# Side-chain swaps in a nanobody against a bacterial nitroreductase domain protein

The starting design is a 121-residue nanobody that sits against a mostly helical surface of a bacterial nitroreductase domain-containing protein.

Target: MLEDAQRSPSNSNSQPWRVHIVSGAKREELSGALLRAAGEGRASLDFTFDPKYDGNADLMRNVKEQGYRYYETMGVDRDDYEARGRLVLRNYEFFGAPHVAFLFAPLIGDGVRVAADIGMYAQTFLLSLAAHGFGGVPQTALGLYADTVRESLGIPAERKLLFGISFGRPDEAAAANSFRTSRMPLEESVVLHS

Starting nanobody: EVQLVESGGGLVQPGGSLRLSCAASGRTESIYTIGWFRQAPGKGRELVASINVFTDKPYYPDSVEGRFTISRDNAKRMVYLQMNSLRAEDTAVYYCAATVLSDGPGLYAYWGQGTQVTVSS

Co-folded model of the target and the binder:
């Protein structure tokens, strides 16, 4: 799986991804550290994240549709902020997954080109997981505590955390596994020029 | 939908004290943490105190060296920052900020306008 992801394309073959895999006792230690940081409000983002997408109506329609369907699938009232919050904290328990990949890169320029290379790596990894009967959940939420992750893993500050992927064999009992997202019609996102 | 308004900033001499206030309104029941941040000119924002509204446990970074105290009056929807033994390096704009757990516990999505604290002789 990691060998397949290592073959991902990158701009000028720069291969900017630096991946840390966490399992076992280290996974449990990191989960505790992340939950503690969250409870203390000790955010440490390497990259900005706006959950409102600068108010873009098309993007927010898709985001809201996904959110409403997810809460419905999990049996959580969308107005029950405490129950919704407990679902969010499951990010820091890695949703029970035995392994977590943390995707780091150097910050070069505005970071956009490097981040795109990491996205191609991540997608190749996710496809390889699926091909081998595994599943992975990309988690921007893990990037909210980059300092906590670096401190736990001994990673130098110049390595910037984009996100993580919790992975393992799918838990068939989990209600979230029955959840399917919708997609826009192709013509809304693709224009052909000839 | 959470609004935060700071007050209590001003000019104070070194060694002095100031108490900042943060009034919260709107959907305050959704708040998970409230933090005080400061930003000196040309620097990033720095967390100087936070309180978890579920546990009432405060957190202070080592950089404030025990000189600051955060407290909450839930009935008045107020959060306070008591700053003692002030130094010139404490000069900054101080912001009250809040997270909503369901939005992501590290996302301080709600900020006040800031209140200036100047420590000068």
């Amino acid at each position: 799986m990691l060998e397949d992801a290592q073959r991902s394309p990158s701009n000028s073959n720069s291969q900017p991804w630096r991946v840390h895999i966490v399992s076992g006792a280290k996974r449990e230690e990191l989960s505790g550290a992340l939950l503690r940081a969250a409870g203390e409000g000790r955010a440490s983002l390497d990259f900005t994240f706006d959950p409102k997408y600068d108010g873009n109506a098309d993007l927010m329609r898709n985001v809201k549709e996904q959110g409403y369907r997810y809460y419905e699938t999990m049996g959580v009232d969308r107005d029950d902020y405490e129950a919704r919050g407990r679902l969010v904290l499951r990010n820091y328990e890695f949703f029970g997954a035995p392994h977590v990949a943390f995707l780091f890169a150097p910050l070069i320029g505005d970071g956009v080109r490097v981040a795109a290379d990491i996205g191609m790596y991540a997608q190749t990894f996710l496809l390889s997981l699926a091909a081998h009967g595994f599943g992975g959940v990309p988690q921007t939420a893990l990037g909210l505590y980059a300092d906590t992750v670096r401190e736990s893993l001994g990673i130098p500050a110049e390595r910037k955390l984009l996100f993580g992927i919790s992975f393992g064999r799918p838990d068939e009992a989990a209600a979230a596994n029955s959840f399917r997202t919708s997609r826009m019609p192709l013509e809304e996102s693709v224009v052909l020029h000839s | 939908e959470v609004q935060l308004v700071e007050s209590g900033g001003g000019l104070v001499q070194p060694g002095g004290s100031l108490r900042l206030s943060c009034a919260a309104s709107g959907r305050t029941e959704s708040i998970y943490t409230i933090g005080w941040f400061r930003q000196a000119p040309g620097k990033g924002r720095e967390l100087v105190a936070s309180i978890n509204v579920f546990t009432d446990k405060p957190y202070y970074p080592d950089s404030v060296e025990g000189r600051f105290t955060i407290s909450r009056d839930n009935a008045k929807r107020m959060v306070y920052l008591q700053m003692n033994s002030l130094r010139a390096e404490d000069t900054a704009v101080y912001y009250c900020a809040a997270t909503v757990l369901s939005d992501g516990p590290g996302l301080y999505a709600y900020w006040g306008q800031g209140t200036q604290v100047t420590v000068s002789s």

All structures and binding outcomes here come from computation, not measurement. Numbering is sequential along each chain rather than by an antibody scheme.

The nanobody's CDR2 loop meets target residues Gly39 to Arg42, CDR1 reaches target Gly39 and Tyr81, and CDR3 spreads from target Arg84 and Leu89 to Pro51 and Tyr145. Every swap is in the nanobody, and each mutant is compared with the template, the best design so far.

## Tyr32Val and Gly104Val

In CDR1, Tyr32 rests on target Gly39; in CDR3, Gly104 grazes target Val88. This mutant is predicted to bind far worse. It has no reliable pose, and neither swap can be blamed separately.

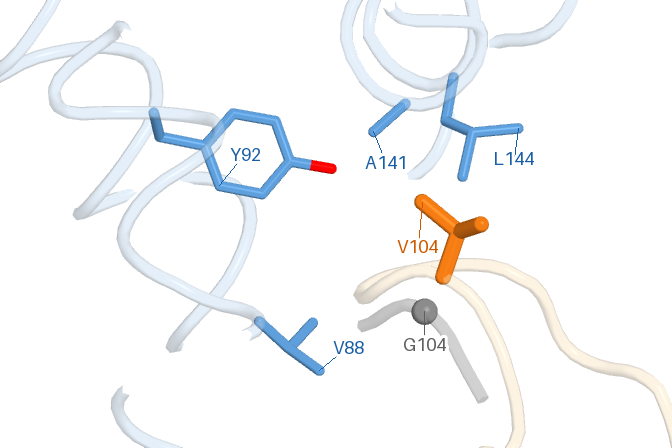
Gly104Val near target Val88, Tyr92 and Leu144, with the old residue gray, the new orange and the target blue. Only one of the repeated predictions is pictured each time, with dashes for its possible hydrogen bonds; the discussion ignores those that don't recur across predictions.

## Ser102Gly

Ser102 in CDR3 lies against target Arg84. The predicted effect is negative. Glycine hardly reaches the arginine, and neighboring Leu101 loses target Leu89, although contacts form elsewhere. Removing the side chain may loosen this part of the loop.

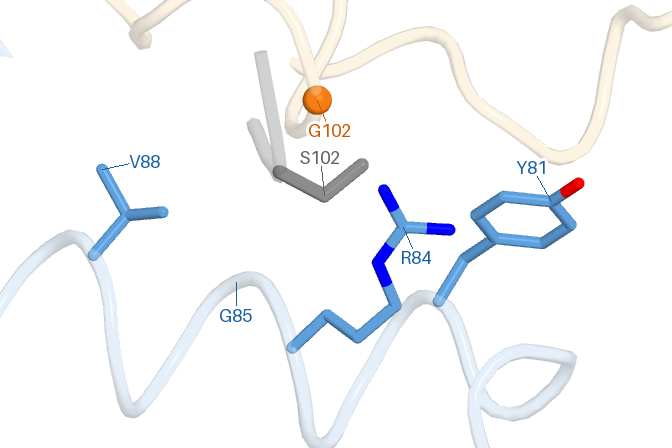
Ser102Gly beside target Tyr81, Arg84, Gly85 and Val88.

## Tyr59Arg and Ser102Tyr

Tyr59 in CDR2 leans on target Glu40 and Arg42, and Ser102 on target Arg84. Together the swaps are predicted to be strongly deleterious. No dependable pose emerges; either the added charge or the added bulk could be responsible.

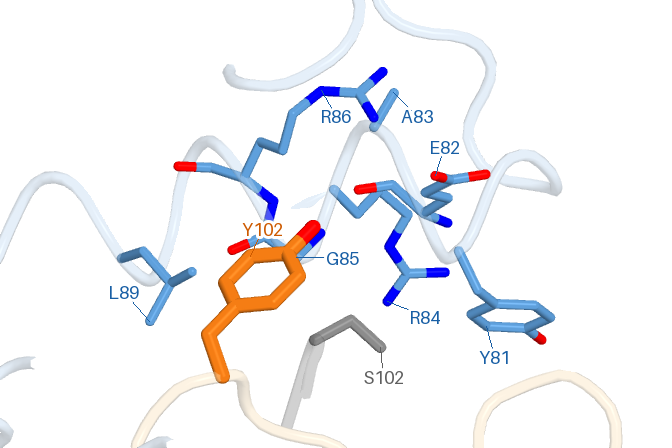
Ser102Tyr laid onto the template's pose, near target Tyr81, Arg84 and Gly85.

## Pro105Tyr

Pro105 in CDR3 touches target Ala38 and Tyr92 and makes a backbone hydrogen bond to target Tyr145. The swap is predicted to be beneficial, and this mutant becomes the template.

Tyrosine instead meets target Phe49, Val88, Ala141 and Leu144, while Leu101 gains target Val88. The larger ring probably covers this hydrophobic patch well enough to outweigh the backbone bonds to target Tyr145 lost at positions 105 and 106.

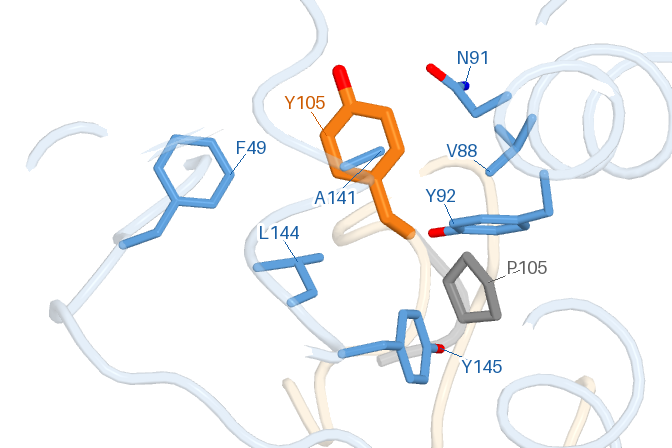
Pro105Tyr among target Phe49, Val88, Ala141 and Leu144.

## Leu101Ser

Leu101 in CDR3 covers Gly85, Val88 and Leu89 on a target helix. With serine, the nanobody is predicted to bind worse. The new residue touches target Arg84 and hydrogen-bonds to the backbone of target Tyr81, which apparently does not repay the lost hydrophobic packing.

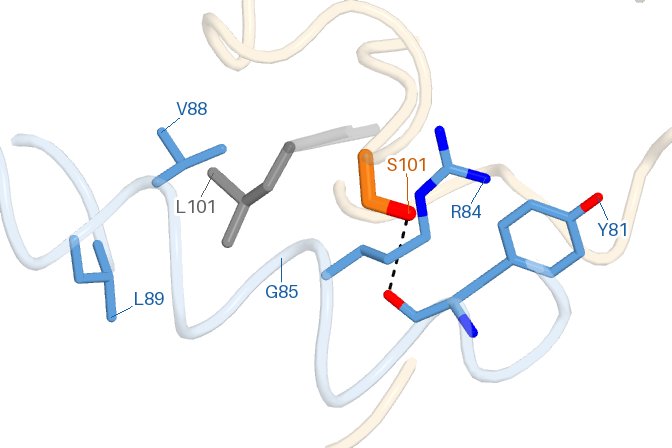
Leu101Ser against target Tyr81, Arg84, Gly85, Val88 and Leu89.

## Tyr59Arg

Tyr59, lying on target Glu40 and Arg42, now changes alone. The swap is predicted to be very harmful, and the mutant cannot be placed with confidence. Arginine may lack the flat packing surface needed here, or be repelled by target Arg42.

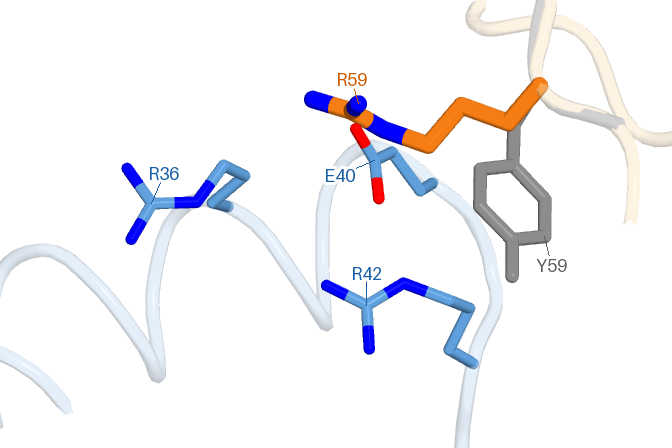
Tyr59Arg laid onto the template's pose, near target Arg36, Glu40 and Arg42.

## Tyr59Asn

A small, neutral amide replaces the same ring over target Glu40 and Arg42. The predicted effect is strongly negative. Asn59 keeps only target Glu40, and nanobody Thr33 loses target Gly39. Since charged and neutral replacements both suffer, loss of the ring is the likelier common cause.

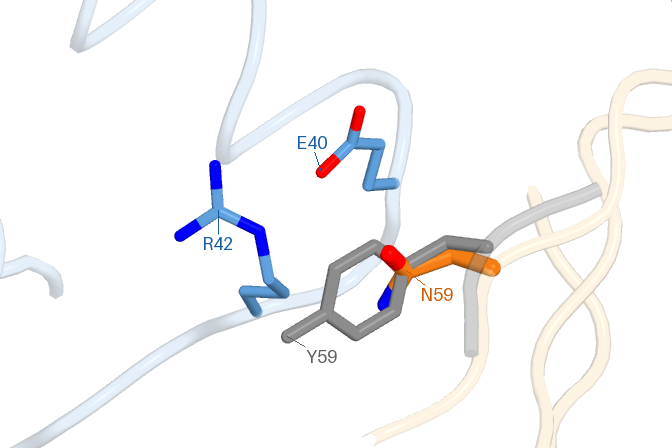
Tyr59Asn beside target Glu40 and Arg42.

## Asn52Val and Asp103Asn

Asn52 in CDR2 hydrogen-bonds to the backbone of target Gly39, while Asp103 in CDR3 skims target Pro51. The mutant is predicted to bind much worse and has no trustworthy pose. Valine's side chain cannot hydrogen-bond, a plausible cause, though the second swap may contribute.

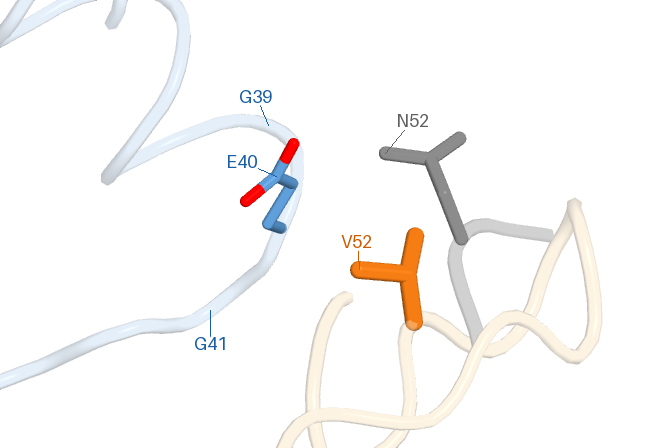
Asn52Val beside target Gly39, Glu40 and Gly41.

## Ser50Asp

The hydroxyl of Ser50 in CDR2 bonds to the backbone of target Glu40. Aspartate here is predicted to be highly deleterious. The pose is uncertain, but a carboxylate cannot donate a hydrogen bond and may be repelled by the target glutamate.

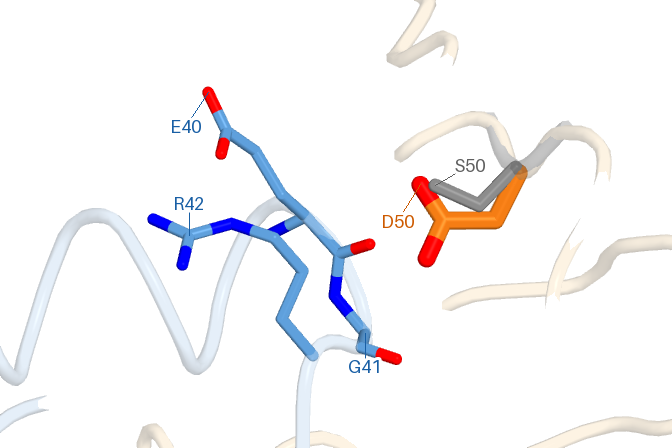
Ser50Asp laid onto the template's pose, near target Glu40, Gly41 and Arg42.

## Leu101Tyr

An aromatic ring replaces the leucine covering target Gly85, Val88 and Leu89. This mutant is predicted to bind far worse. Tyr101 retains only target Gly85, and Ser102 loses target Arg84. Taken with the serine result, this suggests a site suited to a medium-sized aliphatic group.

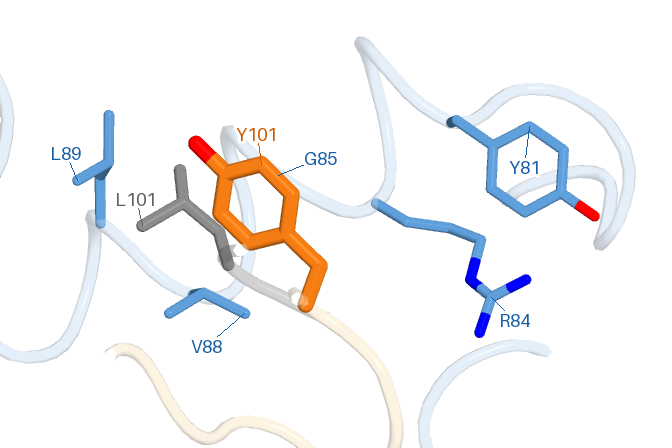
Leu101Tyr against target Arg84, Gly85, Val88 and Leu89.

## Gly106Asp and Tyr108Val

In CDR3, Gly106 brushes target Ala43, Tyr92, Leu144 and Tyr145, while Tyr108 rests on target Gly41 and hydrogen-bonds to its backbone. The pair is predicted to be helpful, and both swaps join Tyr105 in the template.

The pose shifts. Val108 settles on target Pro51, and Asp106 only grazes target Val88, Asn91, Thr140 and Ala141. Tyr105 now meets target Gln66, Tyr70 and Phe95. The gain may come from this reseating, and cannot be assigned to either swap.

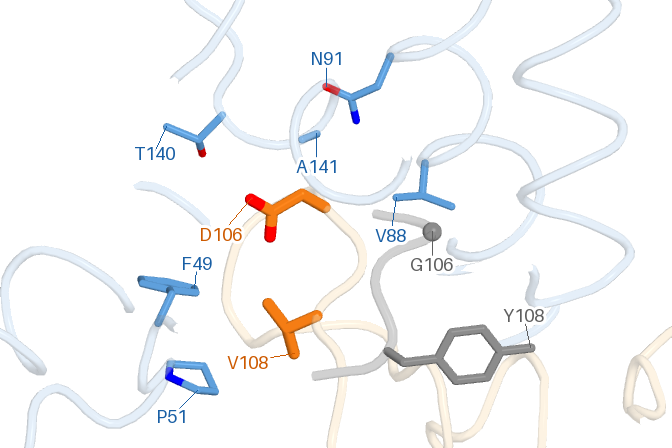
Gly106Asp and Tyr108Val, with the old binder laid onto the new pose, near target Pro51, Val88, Asn91 and Ala141.

## Ser50Gly and Ala109Lys

Ser50 bonds to the backbone of target Glu40; Ala109 in CDR3 lightly touches target Leu45 and Leu144. The predicted effect is sharply negative. Lys109 lies against target Ala43 and Leu45, but Gly50 scarcely reaches target Glu40. The missing hydrogen bond is a likely cost, though lysine may add its own.

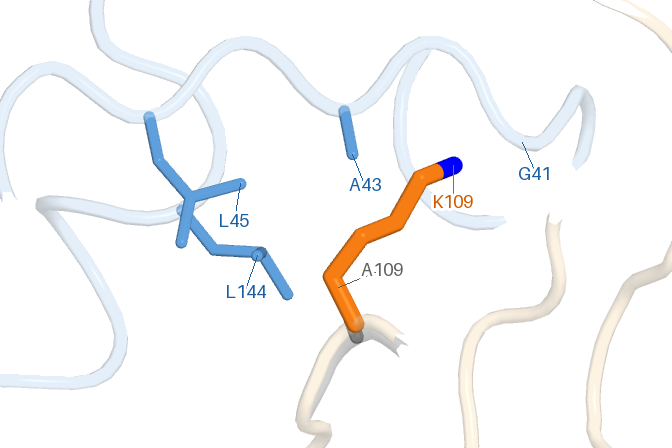
Ala109Lys near target Ala43, Leu45 and Leu144.

## Tyr105Pro and Val108Tyr

Tyr105 contacts target Gln66, Tyr70 and Phe95, with a backbone bond to target Asn91, and Val108 sits on target Pro51. Restoring both original residues is predicted to be very harmful. No convincing pose remains. This mutant is the starting design plus Asp106, so the aspartate seems to need one or both of its companion swaps.

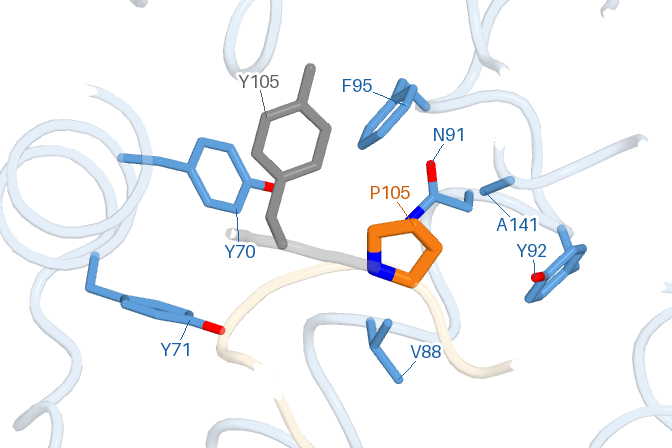
Tyr105Pro laid onto the template's pose, near target Tyr70, Asn91 and Phe95.

## Glu29Phe and Tyr110Gln

Glu29 in CDR1 touches target Tyr81, and Tyr110 in CDR3 lies on target Pro51. With both swaps, the nanobody is predicted to bind much worse. Phe29 keeps its contact, whereas Gln110 hardly reaches the proline. Aromatic rings stack well on proline, so that loss is the likelier, though unproven, cause.

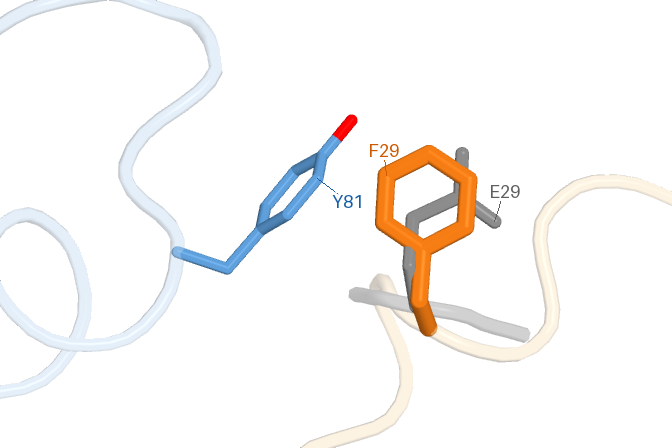
Glu29Phe beside target Tyr81.

## Ser50Phe and Leu107Pro

Ser50 holds the backbone of target Glu40, and Leu107 in CDR3 presses on target Val88. The combination is predicted to be severely deleterious, with no reliable pose. Phenylalanine may crowd a tight polar site, proline may distort the loop, or both.

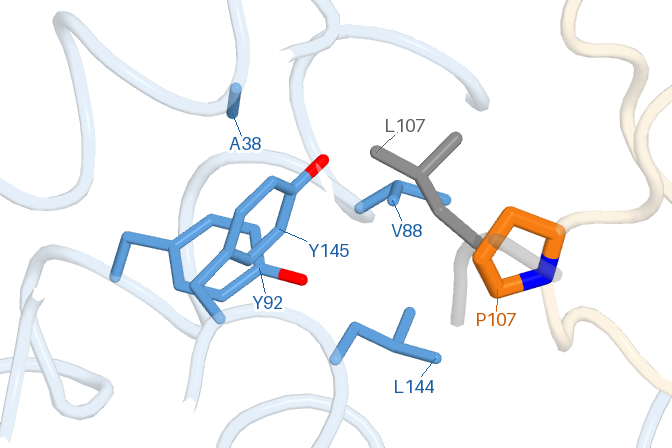
Leu107Pro near target Val88, Tyr92 and Tyr145.

## Thr99Arg and Tyr110Asp

Thr99 in CDR3 skims target Ala43, Leu144 and Tyr145, while Tyr110 covers target Pro51. This mutant is predicted to bind far worse. Arg99 meets target Ala43, and salt bridges link Asp110 to target Lys52 and Asp103 to target Lys64. These probably fail to offset the lost ring and the separation of Tyr105 from target Asn91 and Phe95.

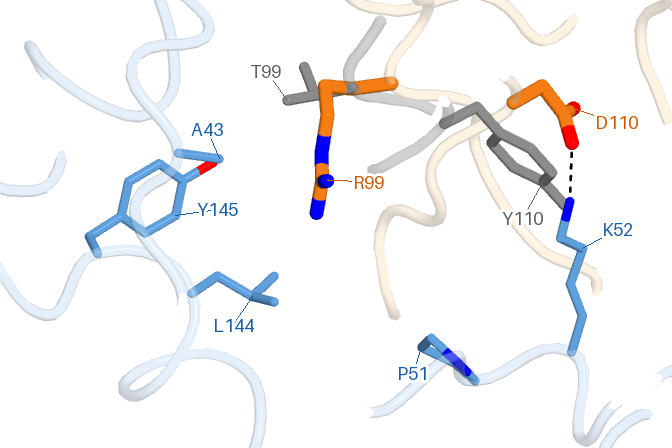
Thr99Arg and Tyr110Asp near target Ala43, Pro51 and Lys52.

## Gly104Ser

Gly104 makes a backbone hydrogen bond to target Tyr71. The swap is predicted to be neutral, and the template keeps glycine. Serine preserves the bond, presumably because it depends on the main chain alone.

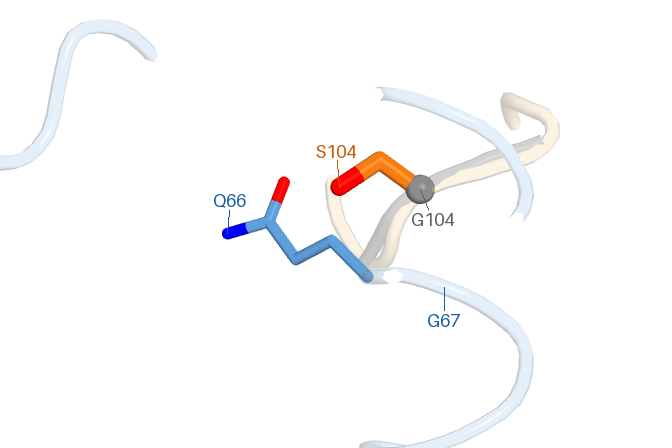
Gly104Ser beside target Gln66 and Gly67.

## The final design: Pro105Tyr, Gly106Asp and Tyr108Val

The best design carries these three swaps. It is predicted to bind far better than the start, with a confidently modelled interface.

Final nanobody: EVQLVESGGGLVQPGGSLRLSCAASGRTESIYTIGWFRQAPGKGRELVASINVFTDKPYYPDSVEGRFTISRDNAKRMVYLQMNSLRAEDTAVYYCAATVLSDGYDLVAYWGQGTQVTVSS

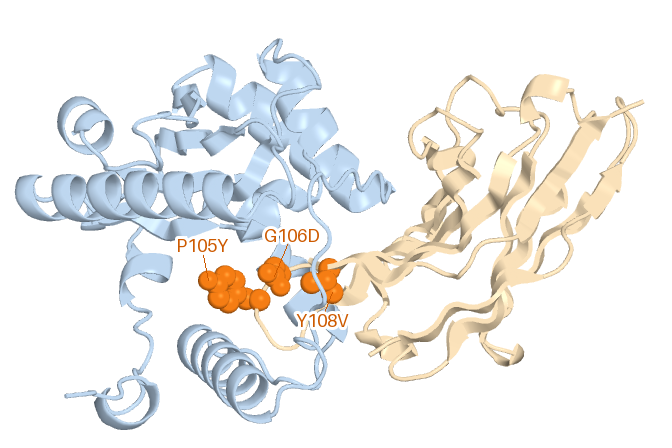
The final complex, with the target pale blue, the nanobody pale orange and side chains that differ from the start as orange spheres.

## What this target wants

Along target Gly39 to Arg42, the predictions favor small hydrogen-bond donors, Ser50 and probably Asn52, beside the aromatic Tyr59. Against target Gly85 and Val88, they prefer leucine at nanobody position 101 to either serine or tyrosine.

Further along CDR3, they favor tyrosine at 105 together with the Asp106 and Val108 pair. Leu107 on target Val88 and Tyr110 on target Pro51 look worth keeping, although each is changed only in double mutants. Position 104 accepts glycine or serine in the final pose.

The predictions argue against putting a negative charge at position 50, removing the ring at 59, or trading hydrophobic packing for new hydrogen bonds and salt bridges.